Researcher: The surface this nanobody covers is mostly loops, with a few strand residues, on a bacterial 1,4-alpha-glucan branching enzyme, or possibly one domain of it.

The target sequence is: MSQQNRPVRGDHPYEQEITSTDEHEERAGRSLITTDHDVIRRWAEERQARPSTVPGTEHDGRAGVLRFDFPGYGGGDLEEISWDDWFRTFDERGLNFIYQEHRKDGKPSNFFRLENPDREDA

The starting nanobody is: QVQLQESGGGLVQAGGSLRLSCAASAAISGTYLMGWYRQAPGKERAAAAAAIGDGETYAADSVKGRFTISRDNAKNTVYLQMNSLKPEDTAVYYCAALNLRRGGTFYWGQGTQVTVSS

Backbone model:
């Protein structure tokens, strides 16, 4: 079972932190950050996205680069994995989930990225 | 939309080396995972090597220590250095790109044939 209270790591002055499914974005277009599994799962499932990994990036006996496979994007090239494996990998790598609920125009956003705060983003 | 074009394939003797190149039509800097995937006759396409934006690289167990992926972002080009080639490495090699900052799937090249003779 994942730790629902794993803190967001690093300094994130531009993101609104979300810690539970009861918290909401301040405004459409807001950049959000979380490590809460229920928040991430709900966000993905609302978009009919499936937890996935990039084939050929597996290492240390775990899944590879984590992704979501969204409908209509031809995701047959991504490997679907279980939510348990996705979240285990997410937590073990100490990742943050940076995402958006709605674009500024109010429509749902598929924007996300995974961040390791101990490494410089490239 | 990213278009990818592989080059550098050919016939090589077992134990030899070959360097594949993949030219991208647009900037492929830090937001893309770049990879080489291969399809041997009668087999499904499988990963060989991948690189992501901050310099992390991955190689399949079957090629680890023999294949090295690298990228030159100034030239929008990705390379696969293949050493100590074996007949089992015979395949069509495809360059692939995946934007890590948004949803979607791979852009694929047309493939380049590598044939390793005994």
């Amino acid at each position: 079972m994942s730790q629902q209270n794993r803190p967001v790591r690093g300094d994130h002055p531009y993101e609104q932190e979300i810690t539970s499914t009861d918290e909401h974005e301040e405004r459409a277009g807001r950049s959000l950050i979380t490590t809460d599994h229920d928040v991430i799962r709900r966000w993905a499932e609302e978009r009919q996205a499936r937890p996935s990994t990039v084939p050929g990036t597996e290492h240390d006996g775990r899944a590879g680069v984590l992704r979501f496979d969204f409908p209509g994007y031809g995701g047959g090239d991504l490997e679907e994995i279980s939510w348990d494996d996705w979240f285990r990998t997410f937590d073990e790598r100490g990742l943050n989930f940076i995402y958006q609920e709605h674009r500024k125009d109010g429509k749902p956003s598929n924007f996300f990225r995974l961040e390791n705060p101990d490494r410089e983003d490239a | 939309q990213v278009q990818l074009q592989e080059s550098g394939g050919g016939l090589v003797q077992a134990g030899g080396s070959l360097r594949l190149s993949c030219a991208a039509s647009a900037a492929i800097s830090g937001t893309y995972l770049m990879g080489w995937y291969r399809q041997a006759p009668g087999k499904e396409r499988a990963a060989a090597a991948a690189a992501i934006g901050d310099g992390e690289t991955y190689a399949a167990d079957s090629v680890k220590g023999r294949f090295t992926i690298s990228r030159d972002n100034a030239k929008n080009t990705v390379y696969l250095q293949m050493n100590s080639l074996k007949p089992e490495d015979t395949a069509v090699y495809y360059c692939a790109a995946l934007n890590l900052r948004r949803g979607g799937t791979f852009y694929w090249g047309q493939g380049t044939q590598v044939t390793v003779s005994s």

How do they meet?

Modeller: Every structure and outcome here is a model's prediction, not a laboratory measurement. Numbering is sequential along each chain, without an antibody scheme. The binder's CDR1 touches target V54 and V65, while CDR2 reaches T57, H59 and R119. The CDR3 backbone hydrogen-bonds to target R67, and framework residues meet P55, G56 and D77. Each candidate is compared with the incumbent, the best design so far.

Researcher: Mutations are always in the binder. What does D54Y in CDR2 do?

Modeller: It is predicted to bind more weakly. The aspartate forms a salt bridge with target R119, which neutral tyrosine cannot replace, and the model no longer places the binder reliably. The starting design stays.

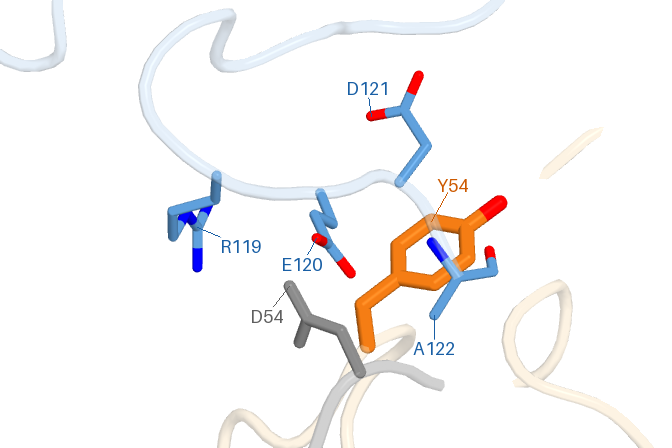
D54Y is overlaid on the earlier pose near target R119 and D121, with the old side chain gray, the new one orange and target residues blue. The close-ups each come from a single predicted structure, whose polar contacts are dashed; only those that persist from model to model count as bonds in the text.

Researcher: What about G104Y in CDR3?

Modeller: This candidate is predicted to bind more tightly and becomes the incumbent. Glycine only grazes the target, whereas tyrosine rests against target F70, Y73 and N110 and hydrogen-bonds to the N110 backbone. An aromatic ring plausibly suits those aromatic neighbours. The loop's backbone bonds to target R67 also shift, leaving binder N99 and R102 and appearing at G103.

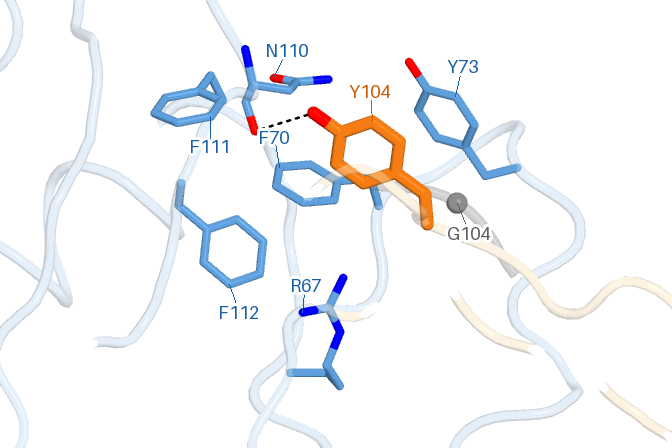
G104Y is shown with target R67, F70, Y73 and N110.

Researcher: And I52Y and D54N in CDR2, together with Y104T?

Modeller: The trio is far less likely to bind, by the model, and is dropped. In the incumbent, binder I52 only brushes the target and D54 now has no lasting contact. The candidate has no dependable placement. Losing the Y104 ring is a natural suspect, but these mutations cannot be separated.

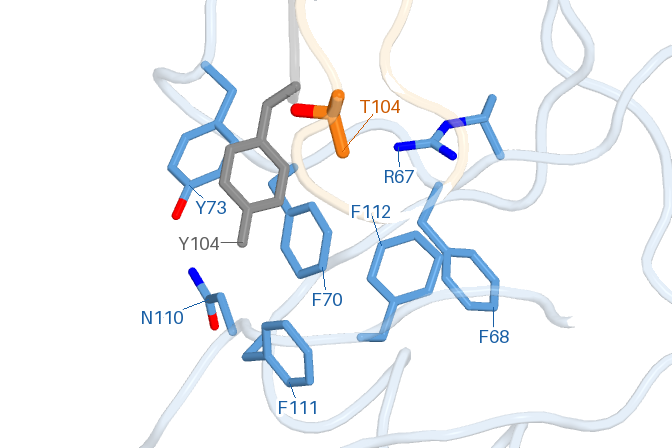
Y104T is shown with target F70, Y73, N110 and F112.

Researcher: How does G30R in CDR1 fare with G103L and T105I?

Modeller: Predicted binding is much weaker, so the incumbent stands. Binder R30 just skims target E120 and D121, and I105 loses threonine's contact with target Y73. L103 leans on target F70, Y73 and N110, while binder Y104 loses its hydrogen bond. Leucine may compete for the tyrosine's site, though no single mutation can be blamed.

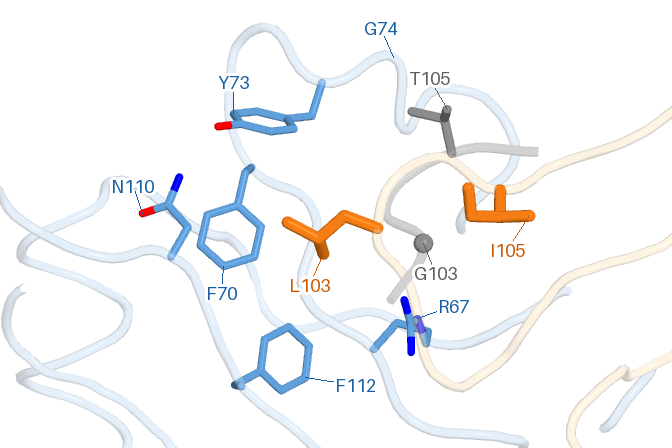
G103L and T105I are shown with target F70, Y73, G74 and N110.

Researcher: What happens with L33I in CDR1?

Modeller: The model makes it much less likely to bind, and it is set aside. Leucine touches target V54, and with isoleucine the complex is uncertain. Isoleucine is equally hydrophobic but branches nearer the backbone. The contacts do not explain so large a drop.

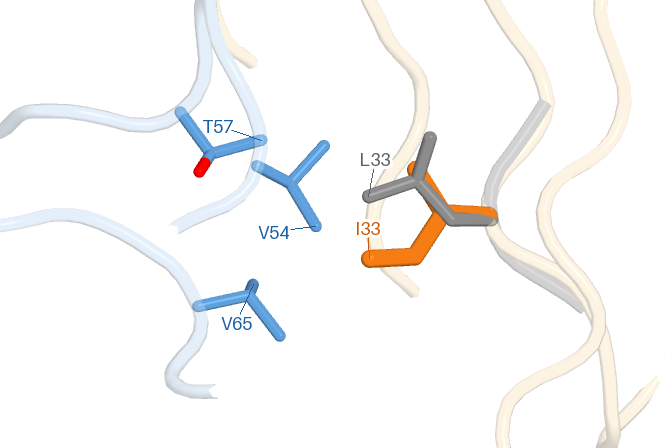
L33I is overlaid on the earlier pose near target V54, T57 and V65.

Researcher: And Y58W in CDR2?

Modeller: It is expected to bind far more weakly and is not kept. Tyrosine lies against target T57 and H59, but with tryptophan the model settles on no clear arrangement. The broader, rigid ring may fit this polar loop poorly.

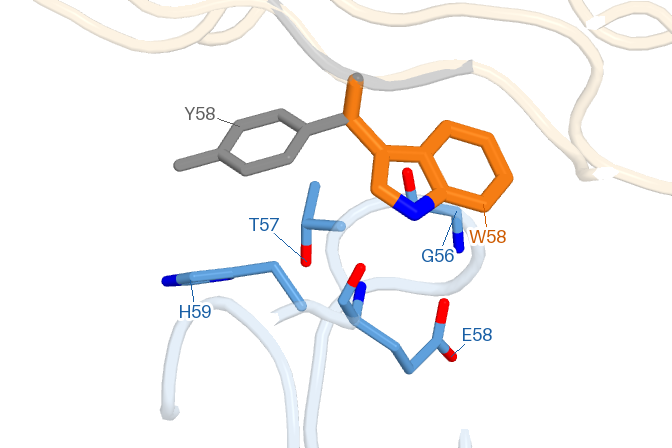
Y58W is overlaid on the earlier pose near target T57 and H59.

Researcher: What does Y104S do?

Modeller: Binding is predicted to weaken, so tyrosine stays. Serine makes only glancing contacts, losing the packing against target F70, Y73 and N110 and the backbone hydrogen bond. A hydroxyl on a short side chain apparently cannot substitute for the ring's surface and reach.

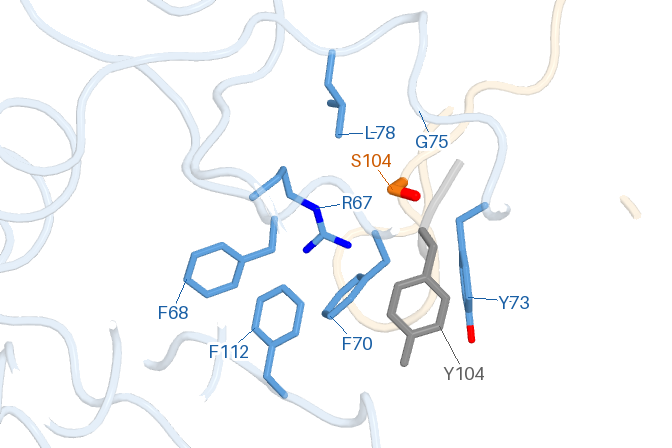
Y104S is shown with target R67, F70, Y73 and L78.

Researcher: How about E56F in CDR2?

Modeller: By the model, it is far less likely to bind, and the incumbent remains. Glutamate pairs with target R119, though it also sits near the like-charged D121. With phenylalanine the binder's position is unresolved. A bulky nonpolar ring probably suits this charged patch badly.

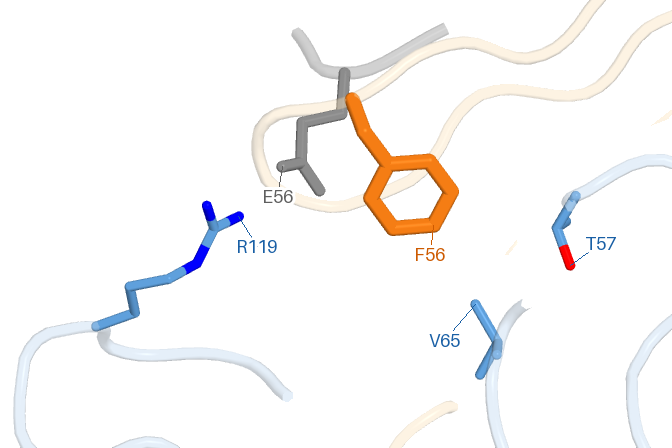
E56F is overlaid on the earlier pose near target T57, V65 and R119.

Researcher: What comes of L33I, G103D and T105H together?

Modeller: The combination is predicted to bind more tightly, and all of it carries forward. Binder I33 touches target V65 as well as V54. D103 keeps the backbone bond to target R67, and H105 adds target G74 to the Y73 contact. Binder I52 also settles against target T57 and V65. The credit cannot be divided here, but since L33I fared badly alone, its effect seems to depend on context.

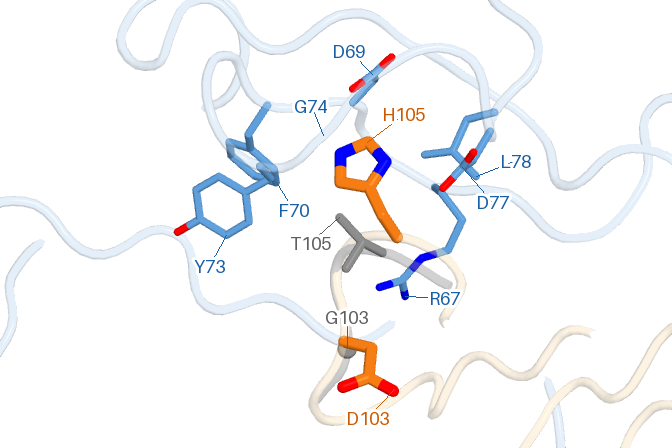
T105H and G103D are shown with target R67, Y73 and G74.

Researcher: And L100E in CDR3?

Modeller: Much weaker binding is predicted, so leucine is retained. It lies against target R67 and bonds to it through the backbone. Glutamate might seem a natural partner for arginine, yet the model finds no convincing complex. The position probably needs nonpolar contact more than an opposite charge.

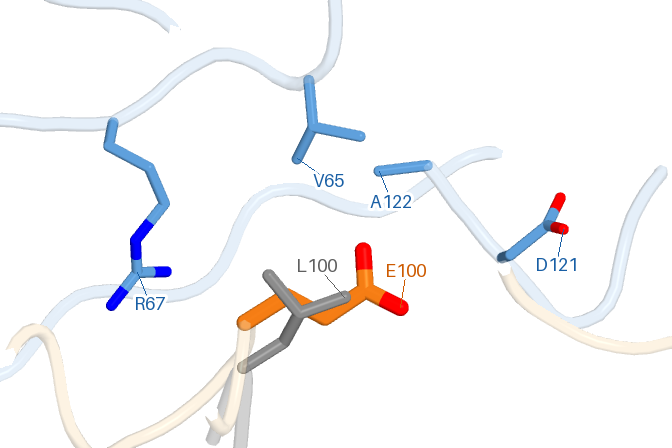
L100E is overlaid on the earlier pose near target V65 and R67.

Researcher: What about E56Q?

Modeller: Predicted binding is essentially unchanged, and the incumbent stays. Binder E56 has no persistent contact in this incumbent, and glutamine only brushes target R119. Binder W108 loses a hydrogen bond to target D77 at no evident cost. Here the charge looks dispensable if the side chain stays polar and similar in size.

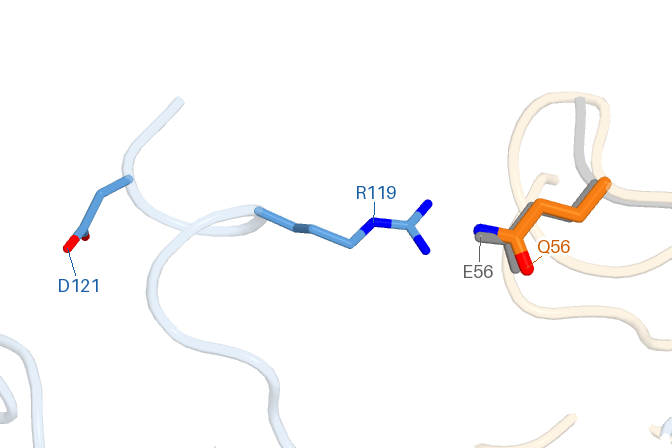
E56Q is shown with target R119 and D121.

Researcher: How does Y58R turn out?

Modeller: It is more likely to bind, by the model, and takes over as incumbent. Arginine keeps tyrosine's contacts with target T57 and H59, and adds hydrogen bonds to H59 and the T57 backbone. Binder I33 now reaches T57 too. A flexible chain tipped with hydrogen-bond donors seems to suit this loop better than either ring.

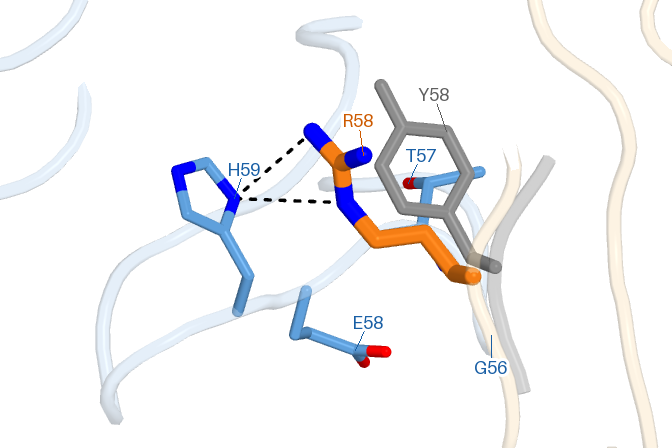
Y58R is shown with target G56, T57, E58 and H59.

Researcher: What does F106D in CDR3 do?

Modeller: The prediction is for far weaker binding, so phenylalanine stays. It rests on target V54 and D77, with a backbone bond to D77. With aspartate there is no trustworthy placement, perhaps because it removes nonpolar surface and brings a negative charge toward D77.

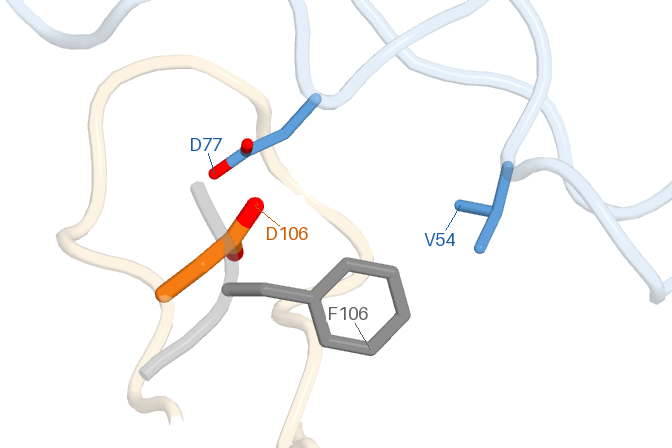
F106D is overlaid on the earlier pose near target V54 and D77.

Researcher: And reverting with D103G?

Modeller: That makes binding much less likely, by the model, and aspartate is kept. The backbone bond to target R67 survives, but binder I52 loses target V65, and binder L100 loses its packing on V65 and R67. The aspartate's value therefore looks indirect: it may hold CDR3 in a shape that flexible glycine lets slip.

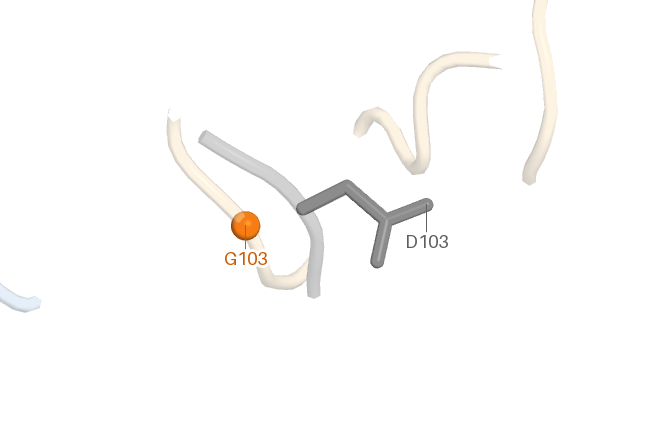
D103G is shown with no target residue close enough to be drawn.

Researcher: What about R58Y, D103G and Y104S at once?

Modeller: This candidate is predicted to bind much more weakly and is discarded. Binder Y58 keeps its contacts but lacks arginine's hydrogen bonds. G103 retains the backbone bond to target R67, while S104 merely skirts the aromatic patch, which for Y104 now includes target F112. The result agrees with the separate comparisons at each position.

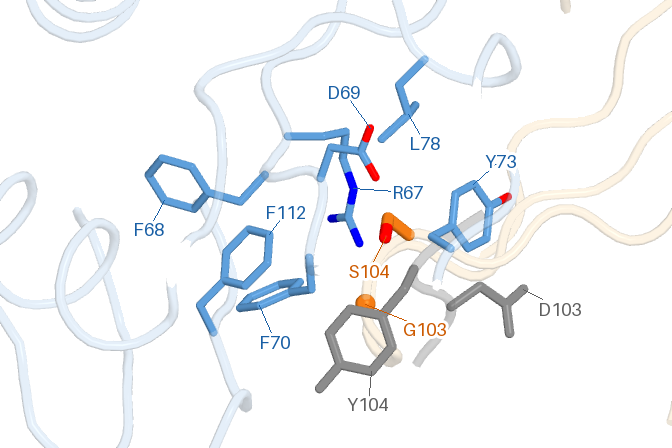
Y104S and D103G are shown with target R67, F70, Y73 and F112.

Researcher: And I33L?

Modeller: The model expects weaker binding, so isoleucine remains. Leucine keeps target V54 and V65 but loses T57. Binder R58 loses its bond to the T57 backbone, and L100 its packing on target V65 and R67. Isoleucine seems to support its neighbours in this setting, although the preference ran the other way earlier.

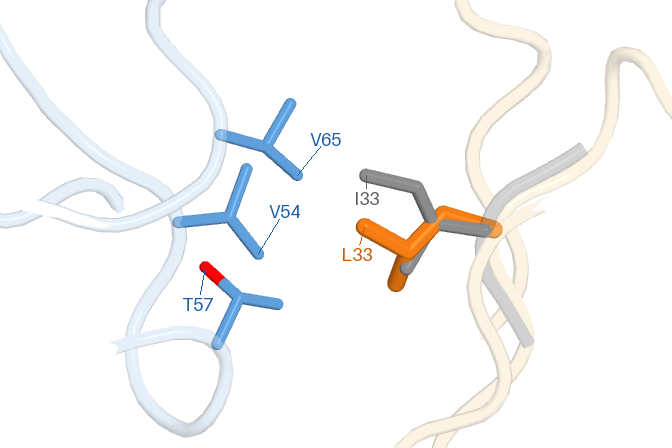
I33L is shown with target V54, T57 and V65.

Researcher: What happens with T31K in CDR1?

Modeller: It is less likely to bind, by the model, and is not adopted. Neither threonine nor lysine holds a steady contact with the target, so the contacts leave this unexplained.

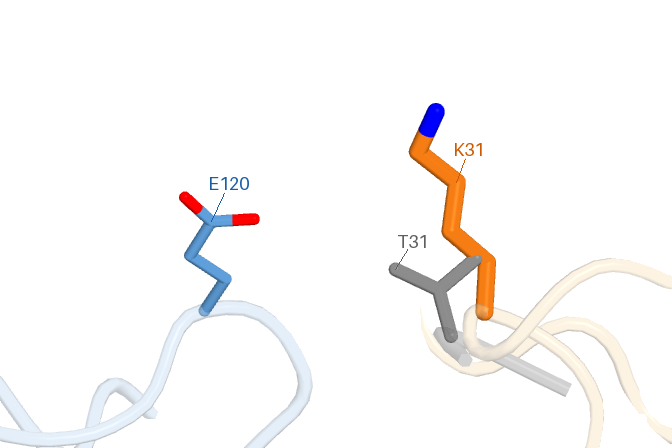
T31K is shown with target E120.

Researcher: Which design is best overall?

Modeller: The incumbent carrying L33I, Y58R, G103D, G104Y and T105H. It is predicted to bind far more tightly than the start, and the model is confident of its interface.

Its sequence is: QVQLQESGGGLVQAGGSLRLSCAASAAISGTYIMGWYRQAPGKERAAAAAAIGDGETRAADSVKGRFTISRDNAKNTVYLQMNSLKPEDTAVYYCAALNLRRDYHFYWGQGTQVTVSS

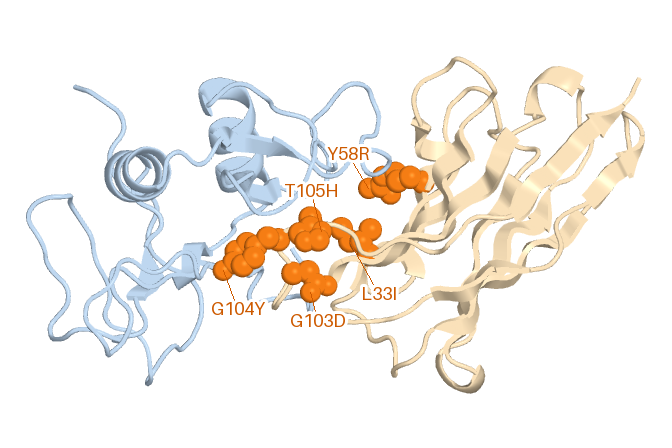
The final complex has the target in pale blue, the binder in pale orange and side chains that differ from the start as orange spheres.

Researcher: So what does this target want from a binder?

Modeller: The predictions favor tyrosine at binder 104, against target F70, Y73, N110 and F112, and arginine at 58, hydrogen-bonding to target T57 and H59. They favor hydrophobic residues at binder 100 and 106: leucine beside target V65 and R67, and phenylalanine beside V54 and D77. Aspartate at 103 appears to support the loop, and isoleucine at 33 is preferred only in the later context. Histidine at 105 touches target Y73, but its own contribution is never isolated.

They disfavor acids at binder 100 and 106, small side chains at 104, a return to glycine at 103, tryptophan at 58 and lysine at 31. Near target R119, they favor keeping binder 54 and 56 polar and avoiding aromatic rings.